Engineer: A tyrosine sits on a strand in the middle of this site, with leucines and charged residues around it. The target is a PqqD family protein from the Terrabacteria group, possibly a single domain of it, and the binder is a 76-residue minibinder.

The target sequence is: MIASKTVYKFANNILKRFETGYDSGTYYLYNVTDDVLWAGNYSCKLLLDLLDGEKNTGELKEEFKNILQIDDINAINHSVDVILQELIQKGMIVEV

The starting design is: SKQQRQRARAVLAVLRLEGAVNAAAAAKSQKEKKRILKRAKKVLNKARKVLEENNASQFDYLVDGLERLKDEIKAQ

The predicted pose of the binder on its target:
Amino acid sequence: MIASKTVYKFANNILKRFETGYDSGTYYLYNVTDDVLWAGNYSCKLLLDLLDGEKNTGELKEEFKNILQIDDINAINHSVDVILQELIQKGMIVEV
Amino acid sequence: SKQQRQRARAVLAVLRLEGAVNAAAAAKSQKEKKRILKRAKKVLNKARKVLEENNASQFDYLVDGLERLKDEIKAQ
């Protein structure tokens, strides 16, 4: 579980690319330094477009909930925590 | 799926190339830039093979991206 006050930003040397072809698309992050690729769906792109290095995790979750227009706050919080933990583990985002 | 895996391999190859090209652009000396460009040319050759092996010509954006990066290597 990630603390609500923690602020994340993308690490240095992260390339971002949204590829379409079918479905709603695939969002790729590539860590040039570590040579690591991560892939997420369109919802992941919507979430990660909100990262500005100033919003804390609580604010991020609230904005993400509003964009998705989903009332299930527990599902949103869990999904965001899972995604952020994956990106931390792969060196894609860092704590400010 | 098989097509999703082929696409991911092709995307990774192009992103690896983009990283190498960006590193050459950021080099602080001509000596270092030449060294990085030599590696970028090797990455380009591998990326071209990866795109062919994964039927990536069906993804026009990836082919165009590869050609743009090739041109950037020549321009540097």

How do they meet?

Analyst: Every structure here is a model, and every verdict on binding is a computed prediction, not a measurement. That tyrosine is target Y30. The binder's first helix lays L12, L15 and R16 against it, and R16 also forms a salt bridge with target D35. Binder R7, V11 and E18 extend the contact, while the third helix approaches target R17 and E19.

Engineer: The first candidate is R9F, in the first helix, where the arginine has no steady hold on the target. What happens?

Analyst: It ranks higher and becomes the best design so far. F9 makes no steady contact either, but binder L15 now reaches target R17, binder Y61 hydrogen-bonds to target E19, and binder R68 no longer sits near the like charge of R17. The effect seems indirect, perhaps a shift in how the helices settle.

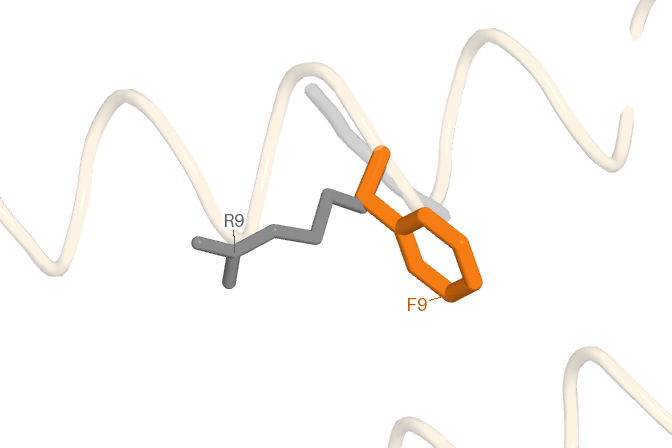
R9F, with no target residue near enough to draw; close-ups show the old side chain in gray, the new one in orange and target residues in blue. Only one of the repeated predictions is pictured each time, with dashes for its possible hydrogen bonds; the text counts only contacts that most of the models share.

Engineer: What about L12M with L15I? Binder L12 rests on target Y30 and L37, and binder L15 on target L15, R17 and Y30.

Analyst: The pair is predicted to impair binding severely, and no reliable bound arrangement emerges. Both substitutions stay hydrophobic, so shape may matter here, though their effects cannot be separated.

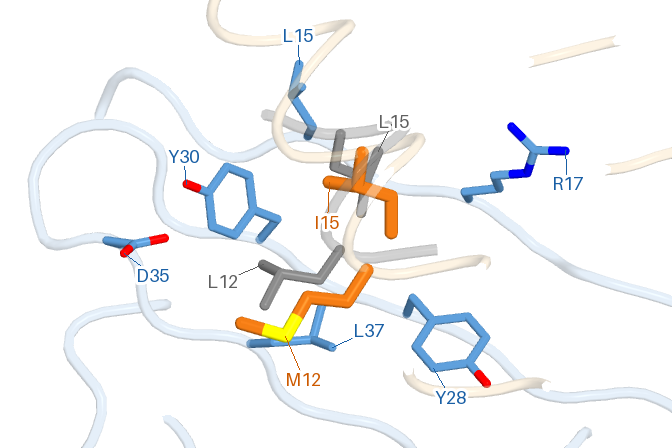
L12M and L15I, with target L15, R17, Y28, Y30, D35 and L37.

Engineer: And L15M alone, replacing that same leucine over target L15, R17 and Y30?

Analyst: This one ranks lower. Methionine keeps those neighbors and also reaches target K16 and Y28. Wider contact need not mean a better fit, and the flexible chain probably fills the space less snugly than leucine.

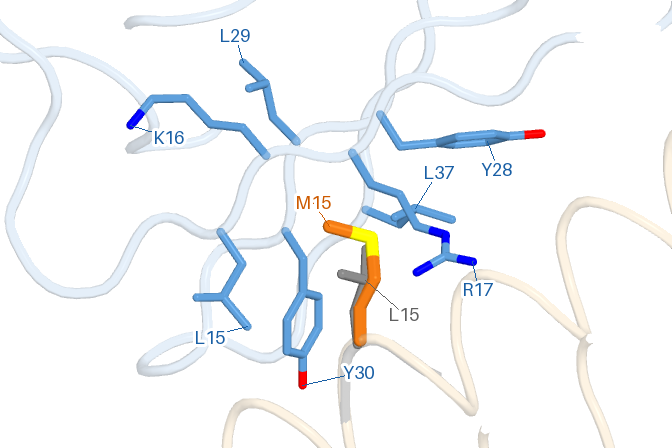
L15M, with target L15, K16, R17, Y28, Y30 and L37.

Engineer: Next, L12M comes with R16F. The leucine touches target Y30 and L37, while the arginine lies along Y30 and pairs with D35.

Analyst: The candidate ranks far lower, with its placement on the target uncertain. Phenylalanine cannot form the salt bridge, which is a plausible cause, but the methionine may contribute too.

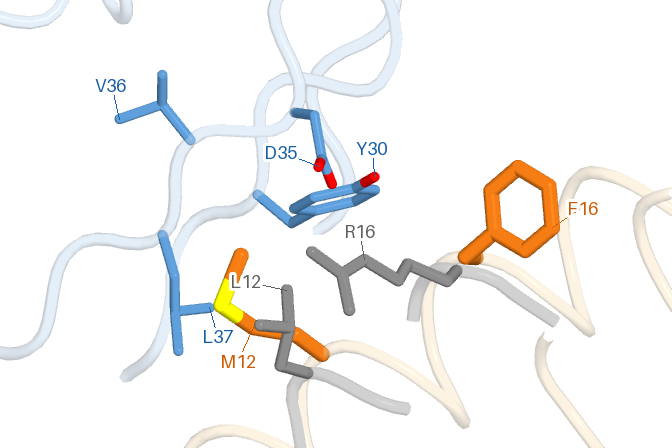
L12M and R16F laid onto the earlier design's pose, with target Y30, D35, V36 and L37.

Engineer: E67K reverses a charge in the binder's third helix, at a position with no lasting target contact. How does it fare?

Analyst: It is predicted to impair binding. The lysine also stays clear of the target, so the contacts do not explain the result.

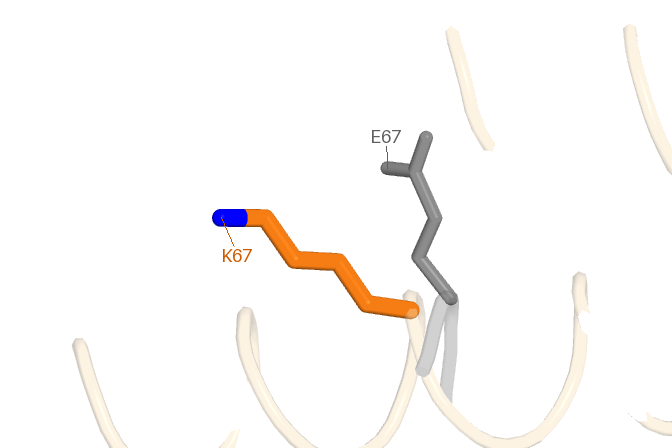
E67K, with no target residue near enough to draw.

Engineer: What does L12V do to the leucine that covers target Y30 and L37?

Analyst: It ranks far lower, and the model cannot dock it convincingly. Valine is shorter and branches next to the backbone, so it likely fails to span those side chains. It also suits a helix less well.

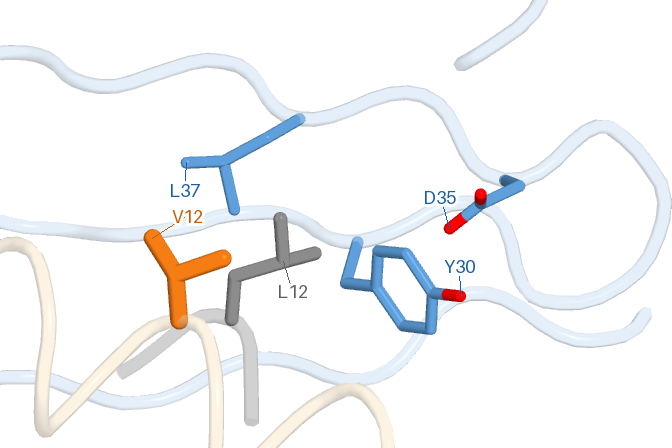
L12V, with target Y30, D35 and L37.

Engineer: Now take R7K with L15I. Binder R7 leans on target Y22, in a loop, and binder L15 meets target L15, R17 and Y30.

Analyst: Together they are predicted to impair binding greatly, leaving no dependable pose. Both candidates containing L15I fare this way, which casts suspicion on isoleucine's branching, but neither isolates it.

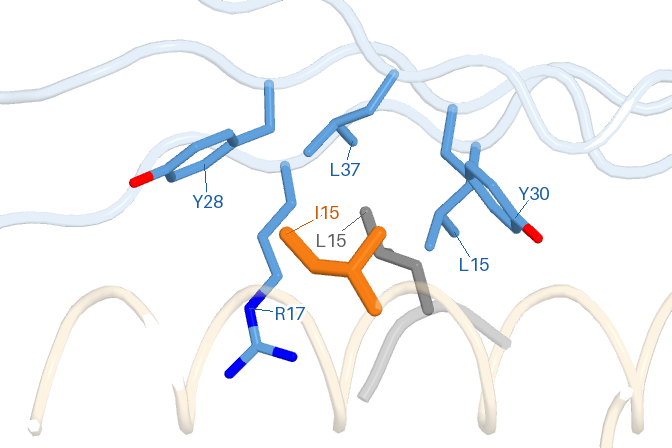
L15I, with target L15, R17, Y28, Y30 and L37.

Engineer: How about V14W with Y61I? Binder V14 only grazes target R17, and binder Y61 hydrogen-bonds to target E19.

Analyst: The combination ranks lower. Tryptophan lies against R17, while binder L15 loses touch with that residue. Isoleucine still contacts E19 but has no hydroxyl for the hydrogen bond. Either loss could account for the drop.

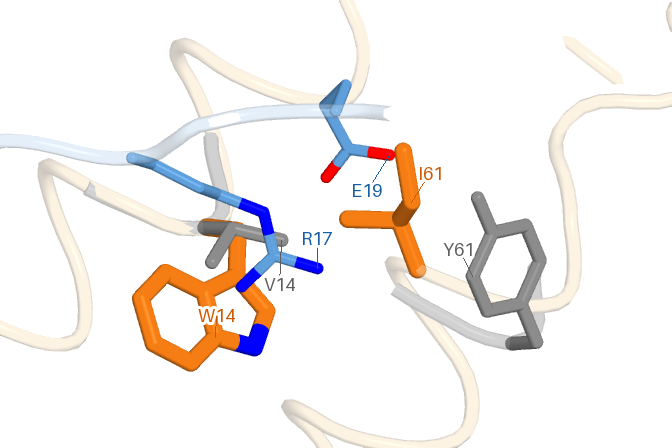
V14W and Y61I, with target R17 and E19.

Engineer: R16S changes only the arginine that lies on target Y30 and bridges to D35. What is the verdict?

Analyst: Binding is predicted to be much impaired, and the complex is no longer well defined. Serine is short and neutral, so it presumably gives up both the cover over the ring and the charge pairing.

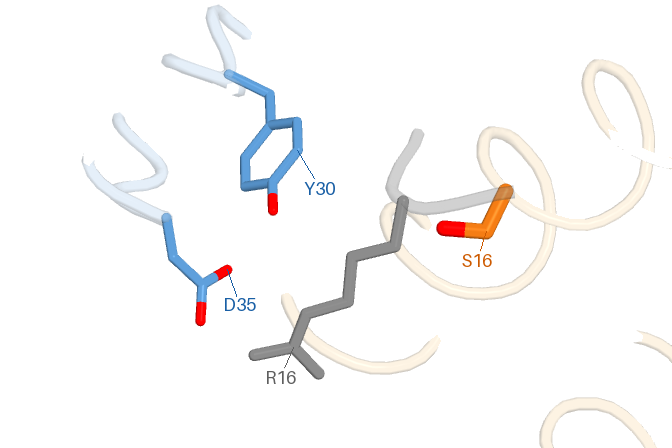
R16S, with target Y30 and D35.

Engineer: And E18L? In the best design so far, that glutamate rests against target L15.

Analyst: It ranks far lower and has no trustworthy pose. Leucine beside leucine sounds compatible, but target R17 is also close, and it pairs with E18 in the starting model. This spot may need a polar tip.

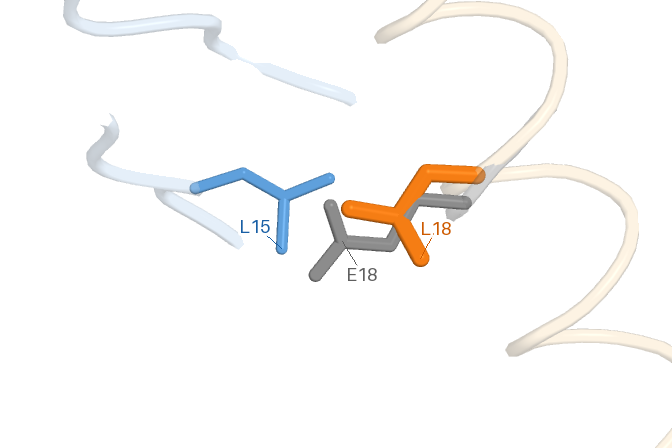
E18L, with target L15.

Engineer: What if R16I puts a hydrophobic side chain where arginine meets target Y30 and D35?

Analyst: A large impairment of binding is predicted, again without a settled pose. Hydrophobic bulk apparently cannot replace a long side chain that both follows the ring and delivers a positive charge to the aspartate.

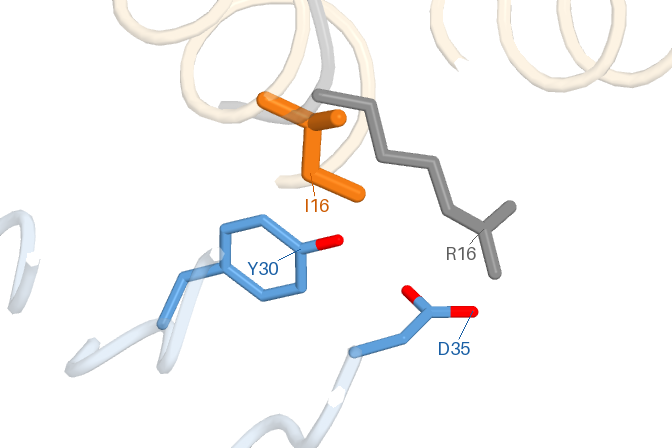
R16I, with target Y30 and D35.

Engineer: The next candidate combines R7H and E18R, whose old side chains touch target Y22 and L15, respectively.

Analyst: It ranks lower. Binder H7 contacts target E19, Y22 and Y28, with a hydrogen bond to Y28. Binder R18 keeps the contact with target L15, and binder F59 meets Y22. A positive charge near target R17 may offset those additions, although the pairing leaves that unproven.

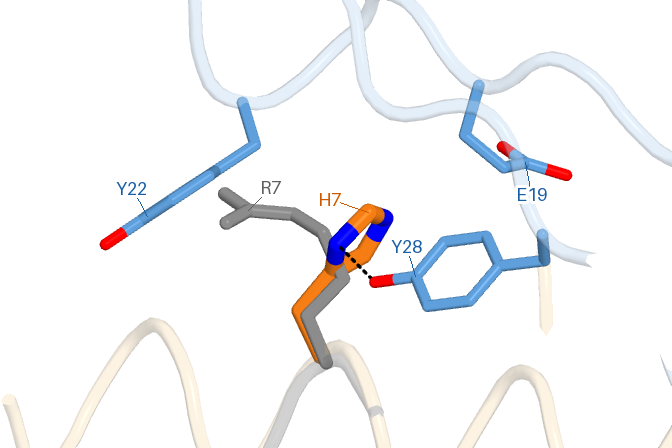
R7H, with target E19, Y22 and Y28.

Engineer: R39K sits in the binder's second helix, where the arginine makes no regular target contact. Does it matter?

Analyst: Its rank is essentially unchanged, and the best design so far stays in place. Lysine keeps the charge and likewise stays off the target, which fits a neutral result.

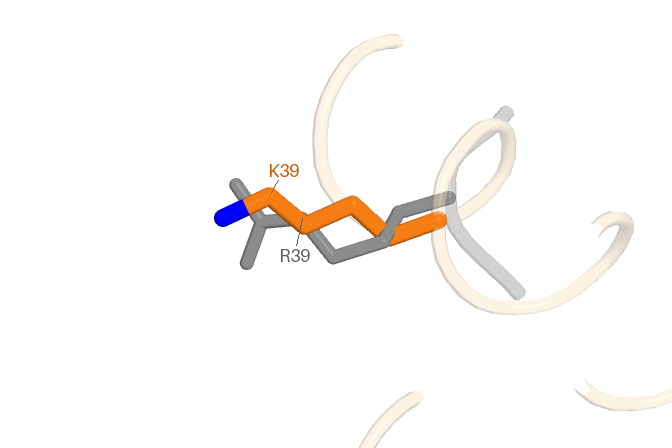
R39K, with no target residue near enough to draw.

Engineer: What about R16E with E18Q? The arginine engages target Y30 and D35, and the glutamate touches target L15.

Analyst: That pair ranks far lower, and its binding mode is unresolved. Glutamate at position 16 would face the like charge of D35, a likely problem. The share due to E18Q is unknown.

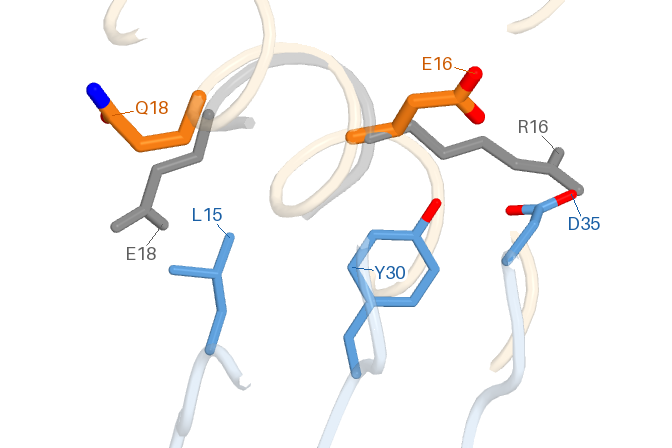
R16E and E18Q laid onto the earlier design's pose, with target L15, Y30 and D35.

Engineer: L12N puts an amide in place of the leucine on target Y30 and L37. What follows?

Analyst: It is predicted to impair binding sharply, with no credible docking. Asparagine is roughly leucine-shaped, but smaller and polar. Alongside the valine result, this suggests the patch needs both reach and hydrophobic character.

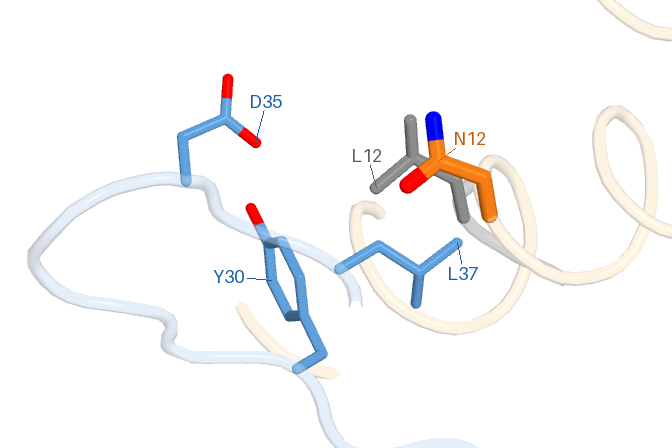
L12N, with target Y30, D35 and L37.

Engineer: And R7A, which trims the arginine resting on target Y22 to a methyl group?

Analyst: It is predicted to improve binding, and it joins R9F in the best design so far. A7 just brushes target Y28. Binder F59 gains contact with target E19, and binder L62 with target R17. Meanwhile, binder V11 loses its contact with E19, binder Y61 its hydrogen bond there, and binder L15 its contact with R17. Removing a long side chain may let the binder reseat, but these mixed changes offer no single explanation.

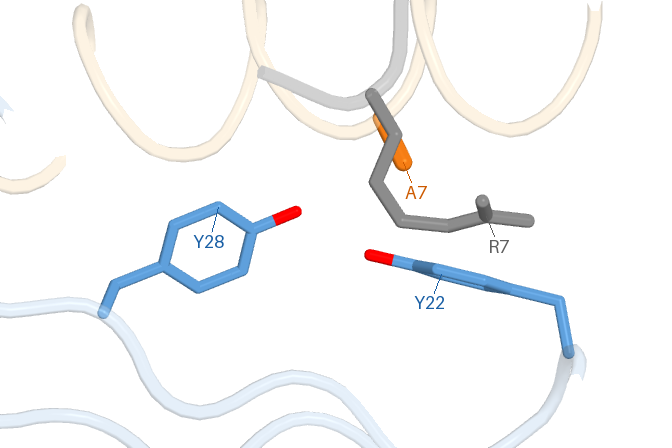
R7A, with target Y22 and Y28.

Engineer: Then consider G19A with G65E. Binder G19, in the first helix, skims target L15 and V32, while G65, in the third, has no steady contact.

Analyst: This candidate ranks far higher, and both substitutions are kept. A19 nestles against target V32, and E65 forms a salt bridge with target R17. Binder E18 trades its contact with target L15 for a salt bridge to R17 as well. Binder L15 returns to R17 and Y61 regains its hydrogen bond to target E19, while the recent F59 and L62 contacts go. Filling a small gap, pairing charges and replacing helical glycines could all help, so neither substitution gets sole credit.

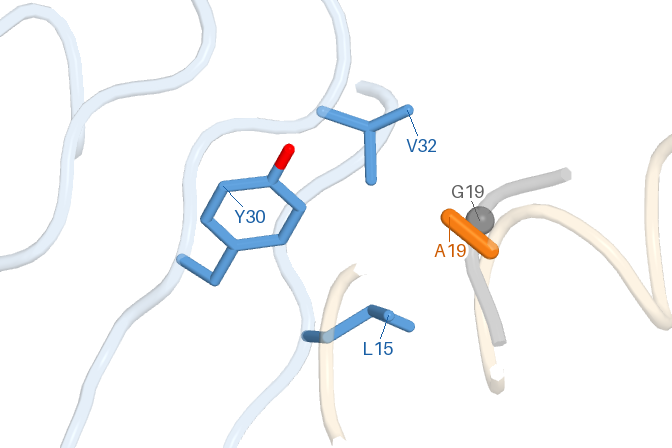
G19A, with target L15, Y30 and V32.

Engineer: Which design is best overall?

Analyst: That last one, carrying R7A, R9F, G19A and G65E. It ranks far higher than the start, and its interface is modeled with confidence.

Its sequence is: SKQQRQAAFAVLAVLRLEAAVNAAAAAKSQKEKKRILKRAKKVLNKARKVLEENNASQFDYLVDELERLKDEIKAQ

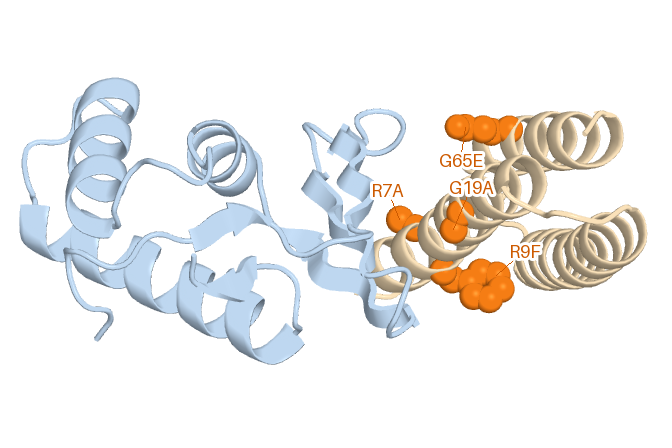
The final complex, with the target in pale blue, the binder in pale orange and side chains that differ from the start as orange spheres.

Engineer: So what does this target want from a binder?

Analyst: The predictions favor a helix presenting leucines at positions 12 and 15 to the patch around target Y30, with arginine at 16 reaching target D35. Around that core, they favor alanine at binder position 7, which joins Q3 and F59 against target Y22, and V11 against target Y28. Phenylalanine at 9 is favored too, apparently indirectly.

The best model also has glutamates at 18 and 65 pairing with target R17, alanine at 19 against target V32, and tyrosine at 61 hydrogen-bonding to target E19, though evidence for these comes mostly from combined substitutions. The predictions argue against a shorter or polar residue at 12, methionine and possibly isoleucine at 15, loss of the arginine at 16, leucine at 18 and lysine at 67.